# Fitting a minibinder to an HNHc domain containing protein

How do you grip a surface where greasy side chains sit among charged and polar ones? Covering nonpolar atoms is usually favorable, but a polar group stripped of water needs a new partner. That is the problem at this site on an HNHc domain containing protein, here paired with a helical minibinder of 65 residues.

The target, possibly one domain of the full protein: MLKESLEQFTAPVYGKTKRTPETYKTVATRCKNQLVEFINEYQSVKNDQQLLREIRNDIDEKIRRYHEYCIKQRDNMAAHYYEQGADEDTDFEHLIPLGRIRDLLLDGSITIEQALNAPTVTLSRAKHAMLKDTGWSSKTPNMWLPFERYTNVFDAKYQTHDGTTVDPATWTLEKHYEYFKHLNI

The starting binder: MSKAEEFAELRRLATPEELREYRRRYEASLLESIRRGGFSSSPPAFLRFLAELKARLAERARARQ

Computed backbone of the complex, before any changes:
């Protein structure tokens, strides 16, 4: 544990980004419109599994692009949540695997707005590698408890980007959307 | 045995204390590798710990059959 700060995690100074509200709003609008088009196309395709796979990949890419442009760089946020004690060696991670978000969107279980505001975290690169190495990169043990995928692999403490301590055993997906409703488009 | 299979066995058979120590040592090994640009092999002490842990897990698996 060489450079870990165990004290209150200070939110990254995301305000160093050059993006303006107009810029990320334009990107967000474009991503949302393209996502609607891909969903409509997906619903119209019959008996072409290769095309369906390509459309699923397109949806994944649009959701990821939105998160990178519009969550990561919005309002001095790097992510909705931060692992406490993480330092310069961090990754931007989805608490619910992106493919699962896409499947929920395609079967109508969540809205586009919910997919675009799905929970994200700044996670140490070592812990991110542990998810990959142990085969937990794409598992969703309980979508209603988004942190459960992580608690199955490692122990960590989290906070929201604005400093509220998160109990990963009880912080539900419903609480996530209520807490971050101001980020909905 | 893949790391994913190893971890699944650990989750099934290891005590909470053993799993916690495995996580701690594995994370430390990954941090070291990251700091060296991915050039580090697993430390010998971690490999010995893992071999001893796997032997205990194998014994527990046989006892439960």
């Amino acid at each position: 544990m060489l450079k870990e700060s165990l004290e209150q995690f200070t939110a990254p100074v995301y305000g160093k980004t050059k993006r303006t509200p107009e810029t990320y709003k334009t990107v967000a609008t474009r991503c949302k419109n393209q996502l609607v088009e891909f969903i409509n196309e997906y619903q119209s395709v019959k008996n072409d599994q290769q095309l369906l796979r390509e459309i699923r990949n397109d949806i994944d890419e649009k959701i990821r692009r939105y998160h990178e442009y519009c969550i990561k760089q919005r309002d001095n946020m790097a992510a909705h949540y931060y692992e406490q004690g993480a330092d310069e060696d961090t990754d931007f991670e989805h608490l619910i695997p992106l493919g699962r978000i896409r499947d929920l969107l395609l079967d109508g279980s969540i809205t586009i707005e919910q997919a675009l505001n799905a929970p994200t975290v700044t996670l140490s690169r070592a812990k991110h590698a542990m998810l990959k190495d142990t085969g937990w990169s794409s598992k969703t043990p309980n979508m209603w408890l988004p942190f459960e995928r992580y608690t199955n692999v490692f122990d960590a403490k989290y906070q929201t980007h604005d400093g509220t301590t998160v109990d990963p055993a009880t912080w539900t997906l419903e609480k996530h959307y209520e807490y971050f409703k101001h980020l909905n488009i | 045995m893949s790391k994913a299979e190893e971890f699944a066995e650990l989750r099934r058979l290891a005590t909470p204390e053993e799993l916690r120590e495995y996580r701690r040592r594995y994370e430390a090994s990954l941090l070291e590798s990251i700091r060296r640009g991915g050039f580090s092999s697993s430390p010998p002490a971690f490999l010995r710990f893992l071999a001893e842990l796997k032997a205990r897990l194998a014994e527990r698996a046989r006892a439960r059959q």

All structures and binding outcomes here are predictions, with no laboratory measurements behind them. The starting binder has no reliably predicted position on the target. Each candidate is made from the best design so far and compared with it, and mutations are always in the binder.

## Ala8 to Glu, Arg11 to Lys, Arg23 to Lys

What follows from adding an acid to helix 1 and trading arginine for lysine in helices 1 and 2?

Result: A predicted gain, and all three mutations carry forward. The binder now takes a defined position. Glu8 hydrogen bonds to target Trp136 and forms a salt bridge with target Lys139, which alanine's methyl group cannot do. Lys11 hydrogen bonds to target Asn152, and Lys23 rests against target Val153. No single mutation can claim the credit.

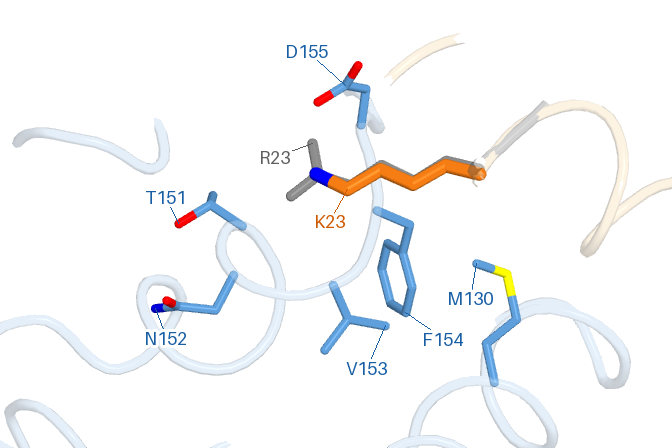
Arg23 to Lys near target Met130, Val153 and Asp155, with the old side chain gray, the new one orange and target residues blue. Each close-up shows one of several predicted models, with close polar atoms joined by dashes; a bond that most other predictions lack is treated as absent in the text.

## Lys3 to Tyr, Tyr26 to Arg, Leu30 to Trp

How does the binder fare with a new ring in helix 1, plus a charge and a bulkier side chain in helix 2?

Result: The predicted loss is large, and the binder no longer docks convincingly. Previously, Lys3 touches target Asp133, Tyr26 lies against target Met130 and hydrogen bonds to that aspartate, and Leu30 fits against target Ala126, Ala129 and Met130. Tryptophan may crowd this patch, and arginine may replace the flat tyrosine ring poorly.

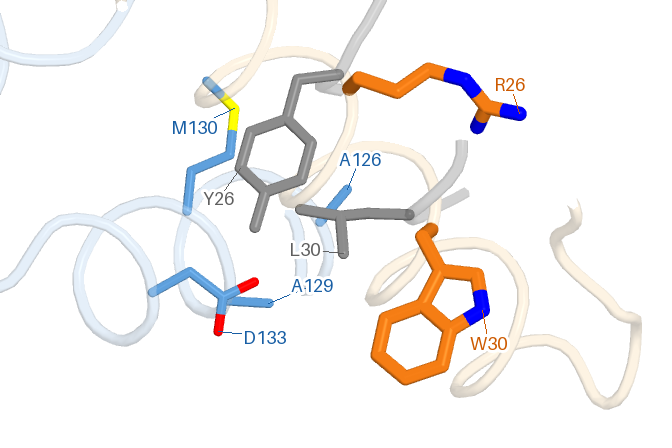
Leu30 to Trp and Tyr26 to Arg, overlaid on the earlier pose beside target Ala126, Ala129, Met130 and Asp133.

## Lys3 to Gln, Glu27 to Ile, Leu30 to Phe

What if helix 1 gives up a charge while helix 2 becomes greasier?

Result: A large predicted loss, with no dependable placement. Glu27 in the best design so far lies along target Lys127 and Met130 and pairs with the lysine's charge. Isoleucine cannot keep that salt bridge, a plausible cost. Changing Lys3 beside target Asp133, or enlarging Leu30 against the target helix, may also contribute.

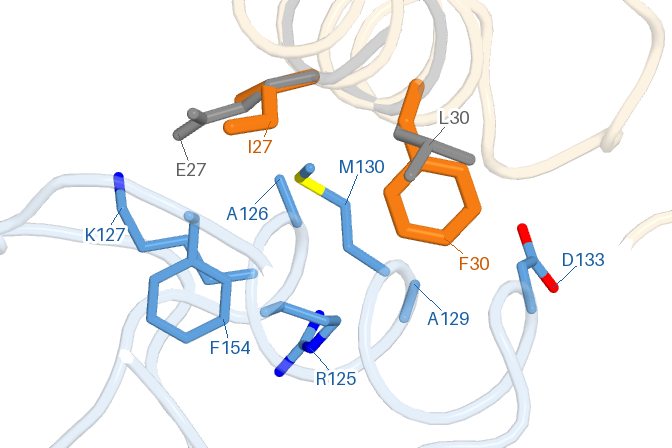
Leu30 to Phe and Glu27 to Ile, superimposed on the earlier pose near target Ala126, Lys127 and Met130.

## Phe7 to Tyr, Glu8 to Asp, Ile34 to Phe

Each replacement stays in its chemical family, whether aromatic, acidic or nonpolar. What do you expect?

Result: This candidate shows a predicted loss, and its position becomes uncertain. Before the change, Phe7 contacts target Thr134 and Trp136, Glu8 reaches target Trp136 and Lys139, and Ile34 meets target Arg125 and Ala126. An added hydroxyl, a shorter acid or a wider side chain could each disturb that fit.

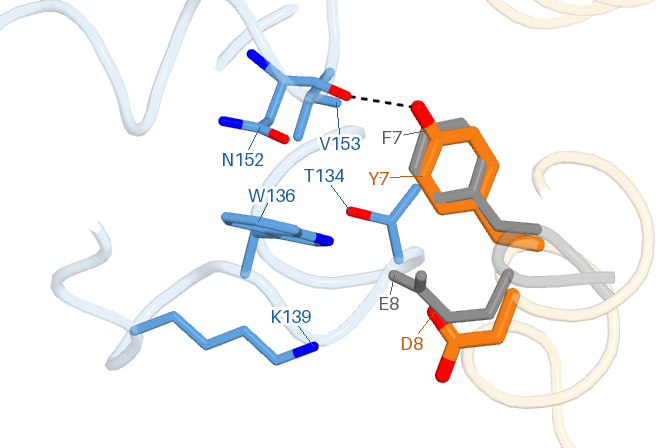
Phe7 to Tyr and Glu8 to Asp with target Thr134, Trp136 and Lys139.

## Tyr26 to Asp

What does a small acid do in place of this helix 2 aromatic?

Result: It brings a large predicted loss on its own, leaving no clear binding arrangement. Tyr26 covers target Met130 and Asp133 while hydrogen bonding to the latter. Aspartate removes the ring and puts a negative charge near another, so lost packing and repulsion are both likely causes.

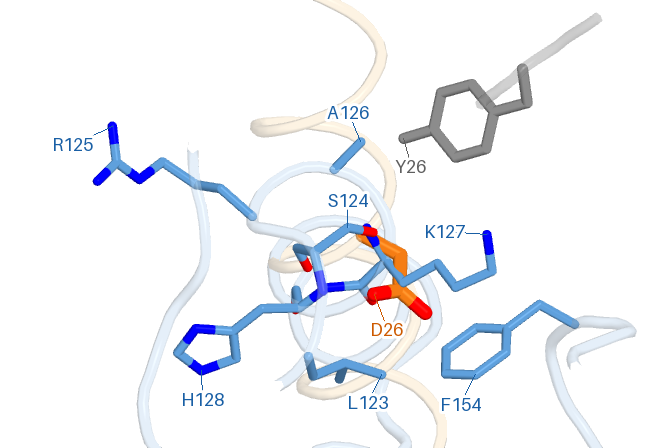
Tyr26 to Asp, laid over the earlier pose, with target Arg125, Ala126, Lys127 and Phe154.

## Lys3 to Asp, Phe7 to Tyr, Glu27 to Pro

Suppose helix 1 receives a reversed charge and a hydroxyl, and helix 2 a proline. Which way does the prediction move?

Result: Toward a large predicted loss, without a trustworthy pose. Proline removes the Glu27 salt bridge to target Lys127 and, lacking a backbone NH, may distort the helix. Asp3 could also repel target Asp133, while Tyr7 adds polarity where phenylalanine meets target Thr134 and Trp136.

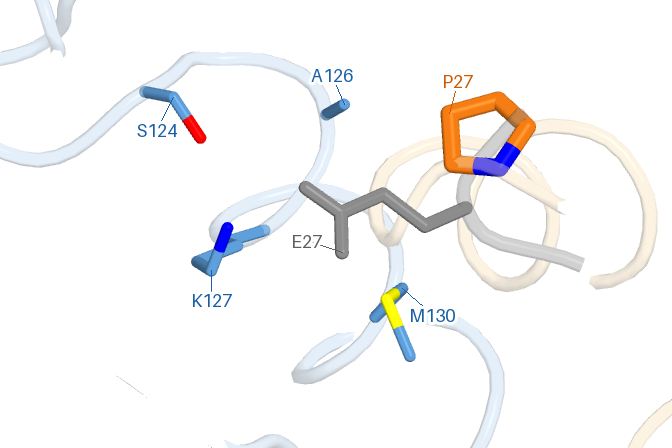
Glu27 to Pro, overlaid on the earlier pose near target Lys127 and Met130.

## Ala4 to Pro, Ala14 to Val, Pro43 to Ser

What happens when a proline enters helix 1, another leaves helix 3, and a loop alanine grows?

Result: There is a predicted gain, and all three mutations join the best design so far. Ala4 touches target Thr134 and shares a backbone hydrogen bond with target Asp133. Pro4 gives up that bond and nestles against target Thr134 and Gly135. Proline is often tolerated in a helix's first turn, which may help here. Val14 and Ser43, like their predecessors, make no lasting target contact, though indirect effects remain possible.

Elsewhere, Glu8 now leans on target Trp136, Lys11 bonds to the backbone of target Asn152, and Lys23 reaches target Met130. Packing disappears between Lys3 and target Asp133, Phe7 and target Trp136, and Glu27 and target Met130.

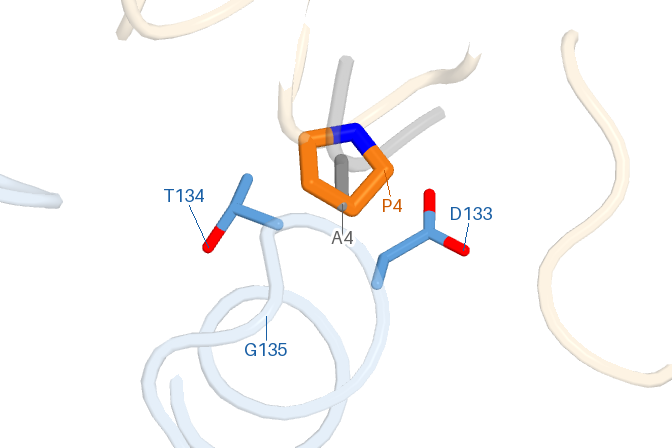
Ala4 to Pro beside target Asp133, Thr134 and Gly135.

## Arg20 to Gln, Lys23 to Leu, Leu31 to Pro

How does helix 2 respond to shedding two positive charges and taking on a proline?

Result: A large predicted loss follows, and docking is unresolved. In the best design so far, Arg20 only grazes target Asp155 and Leu31 sits against target Ala126. Lys23 lies across target Met130, Val153 and Phe154, bonds to the backbone of target Thr151 and forms a salt bridge with target Asp155. Proline within the helix is a reasonable suspect, but this candidate cannot separate the mutations.

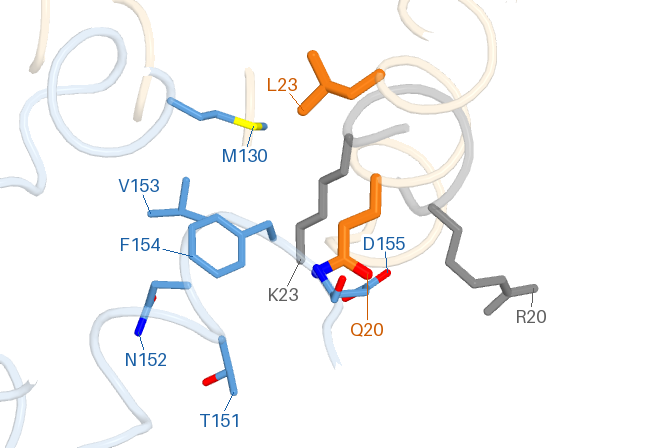
Lys23 to Leu and Arg20 to Gln, placed on the earlier pose near target Met130, Val153 and Asp155.

## Glu8 to Ile, Arg20 to Lys, Glu27 to Arg

What if one glutamate turns nonpolar, another turns positive, and an arginine becomes lysine?

Result: The candidate takes a large predicted loss and finds no settled position. Isoleucine cannot reproduce the side-chain hydrogen bonding of Glu8, whose partner is target Trp136, and Arg27 would face the like charge of target Lys127. Position 20, at the fringe near target Asp155, keeps its charge and probably matters less.

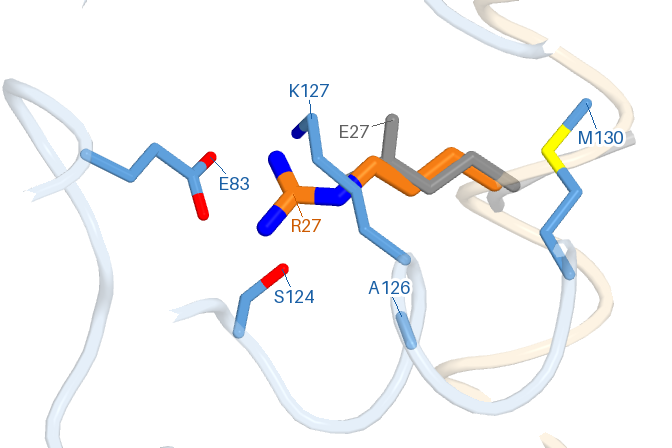
Glu27 to Arg, superimposed on the earlier pose with target Glu83, Lys127 and Met130.

## Phe7 to Ile, Lys23 to Asn, Leu31 to Val

All three side chains get smaller. How does the design fare?

Result: With a large predicted loss and no assured fit. Phe7 spans target Met130, Thr134 and Val153, Lys23 shares that methionine and valine, and Leu31 reaches target Ala126. The shorter replacements may leave these surfaces poorly covered, with polar asparagine offering little to the greasy patch.

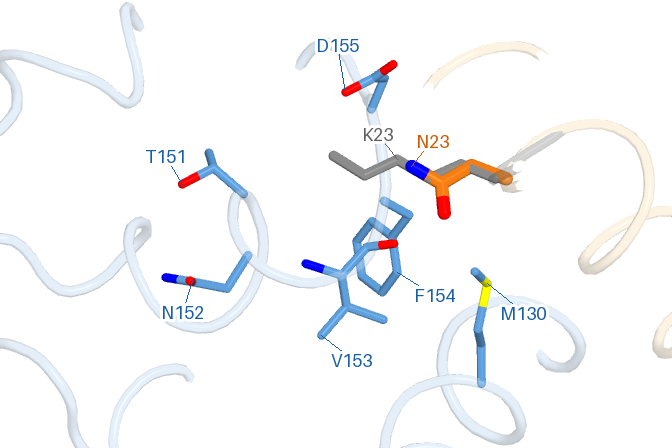
Lys23 to Asn, laid over the earlier pose near target Met130, Val153 and Phe154.

## Glu27 to Arg

What does this helix 2 charge reversal do by itself?

Result: It is enough for a large predicted loss, and the binder cannot be placed reliably. Glu27 both touches target Lys127 and pairs with its charge. Arginine probably turns attraction into repulsion, although its greater size could matter too.

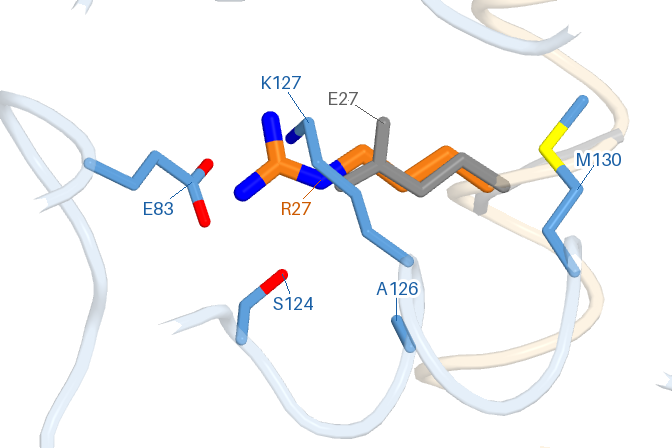
Glu27 to Arg, overlaid on the earlier pose beside target Ser124, Ala126 and Lys127.

## Phe7 to Trp, Arg20 to Lys, Glu27 to Ile

What comes of a larger ring in helix 1, combined with a swap of bases and a nonpolar position 27 in helix 2?

Result: Another large predicted loss, with the pose in doubt. Isoleucine again removes the salt bridge to target Lys127. Tryptophan may overfill the space Phe7 occupies among target Met130, Thr134 and Val153, while Arg20 has little contact to lose.

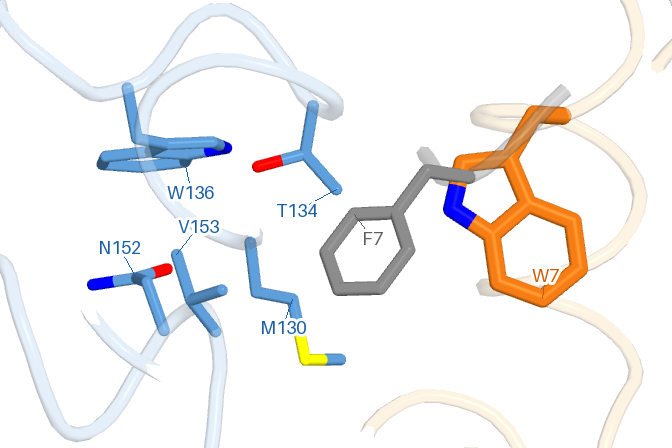
Phe7 to Trp, placed on the earlier pose among target Met130, Thr134, Trp136 and Val153.

## Lys3 to Gln, Glu8 to Val, Leu30 to Tyr

How about neutralizing two helix 1 charges and adding a phenol ring to helix 2?

Result: The outcome is a large predicted loss, with no convincing complex. Glutamine cannot keep the salt bridge that Lys3 now makes with target Asp133, and valine lacks the oxygens Glu8 offers target Trp136. Tyrosine may also fit badly where Leu30 meets target Ala129 and Met130.

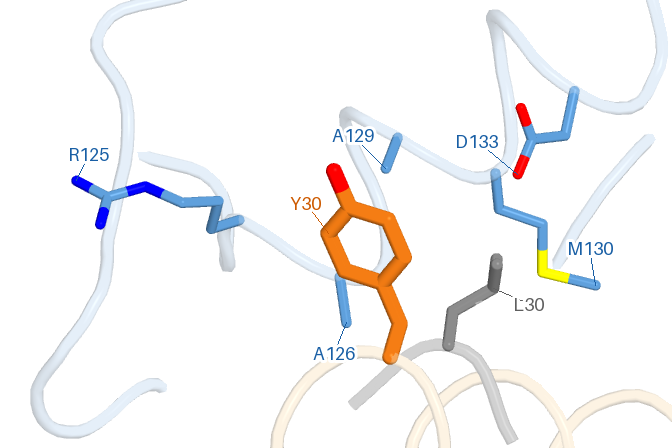
Leu30 to Tyr near target Ala126, Ala129 and Met130.

## Ile34 to Leu

These side chains have the same atoms but branch differently. What does the exchange do in helix 2?

Result: A large predicted loss, and the defined pose disappears. Ile34 rests on target Arg125 and Ala126. Its branching close to the backbone may suit that surface, but the contacts do not explain so large an effect.

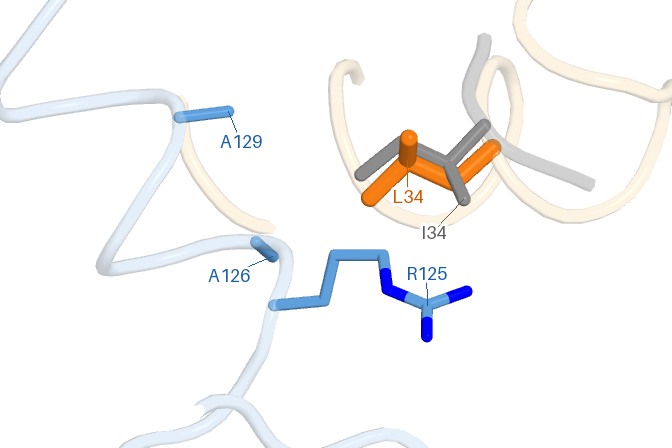
Ile34 to Leu beside target Arg125, Ala126 and Ala129.

## Lys11 to Asp

What if a long, positive side chain in helix 1 becomes short and negative?

Result: This mutation produces a large predicted loss and an uncertain placement. Lys11 hydrogen bonds to the backbone of Asn152 in the target. Aspartate has neither lysine's reach nor its donor group, and the reversed charge may add to the cost.

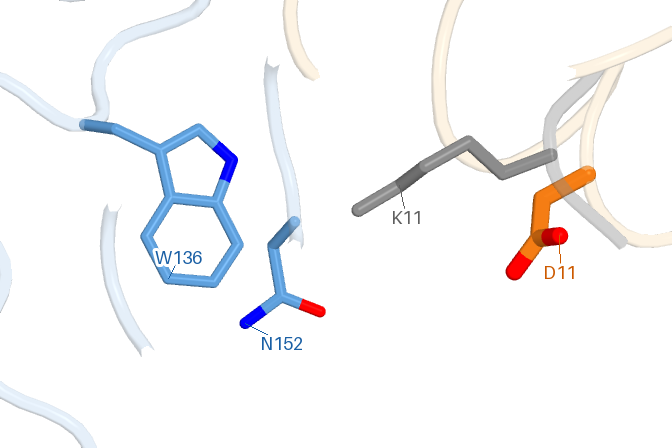
Lys11 to Asp with target Trp136 and Asn152.

## Glu27 to Asp, Leu30 to Tyr, Leu31 to Asp

Where does helix 2 end up with a shorter acid and two leucines replaced by more polar residues?

Result: At a large predicted loss, lacking a firm pose. Asp27 keeps its charge but may fall short of target Lys127. Tyr30 adds bulk where leucine meets target Ala129 and Met130, and Asp31 would set a charge against nonpolar target Ala126. Any of these could be responsible.

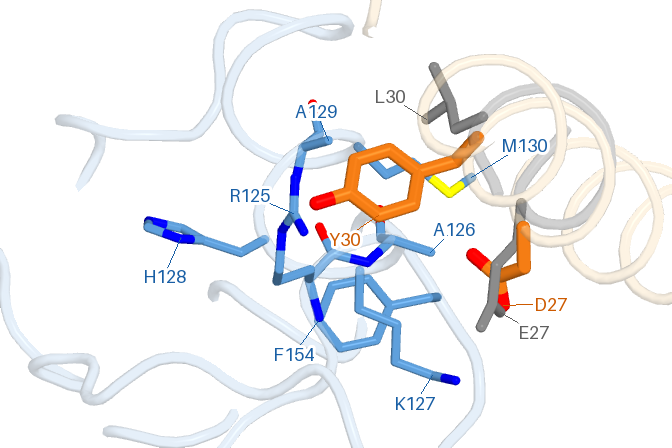
Leu30 to Tyr and Glu27 to Asp, overlaid on the earlier pose near target Lys127, Ala129 and Met130.

## Lys23 to Leu

What happens when this helix 2 lysine becomes leucine with nothing else changed?

Result: A large predicted gain, and the mutation is kept. Leu23 stays against target Met130 and Val153, giving up lysine's contact with target Phe154, hydrogen bond to target Thr151 and salt bridge with target Asp155. Leucine plausibly covers the greasy patch without the cost of partly burying a charge.

Along the helix, Glu27 regains target Met130, Leu30 regains target Ala126, and Ile34 reaches target Asp89. Meanwhile, Lys3 loses its salt bridge to target Asp133, Phe7 leaves target Val153, and Lys11 releases the backbone of target Asn152. The earlier loss with Leu23 therefore seems to stem from its companions, more likely Pro31 than Gln20.

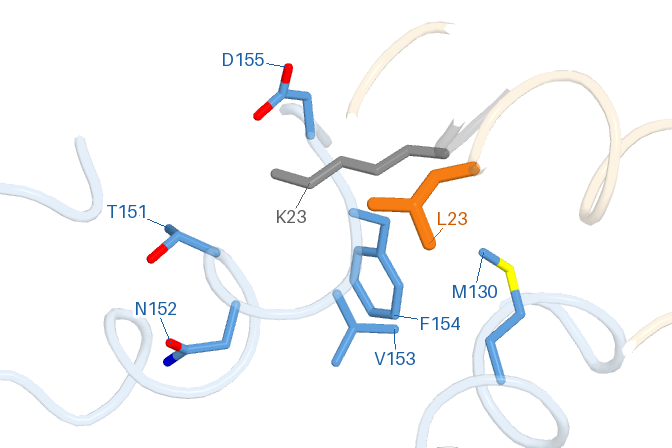
Lys23 to Leu among target Met130, Thr151, Val153, Phe154 and Asp155.

## The resulting design

The best design overall carries Ala4 to Pro, Ala8 to Glu, Arg11 to Lys, Ala14 to Val, Arg23 to Leu (by way of lysine) and Pro43 to Ser. It shows a large predicted gain over the start, with a confidently modelled interface.

Its sequence: MSKPEEFEELKRLVTPEELREYLRRYEASLLESIRRGGFSSSSPAFLRFLAELKARLAERARARQ

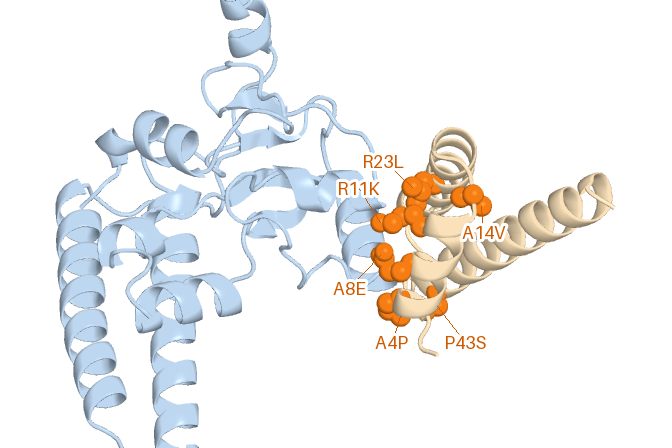
The whole final complex, with the target pale blue, the binder pale orange and side chains that differ from the start as orange spheres.

## What this target wants from a binder

The predictions favor a closely fitted nonpolar face on binder helix 2: Leu23 on target Met130 and Val153, with Leu30, Leu31 and Ile34 around target Ala126. Beside them, Tyr26 supplies both a ring and a hydrogen bond to target Asp133, and Glu27 supplies a long acid for target Lys127.

In helix 1, the favored design sets Pro4 and Phe7 against target Thr134, points Glu8 at target Trp136 and Lys139, and retains a hydrogen bond from Lys11 to target Asn152. Binder Phe39 on target Arg125, Ser42 bonded to target Asp133, and Phe46 on target Asp133 and Thr134 complete the interface, though no candidate varies them.

The predictions argue against acids at binder positions 11 and 26, arginine at 27, and even leucine at 34. Aromatics at 30, replacements for Phe7 or Glu8, and prolines within helix 2 also look unfavorable, but they appear only alongside other mutations. At position 23, the predictions prefer leucine's nonpolar cover to lysine, even at the price of a salt bridge.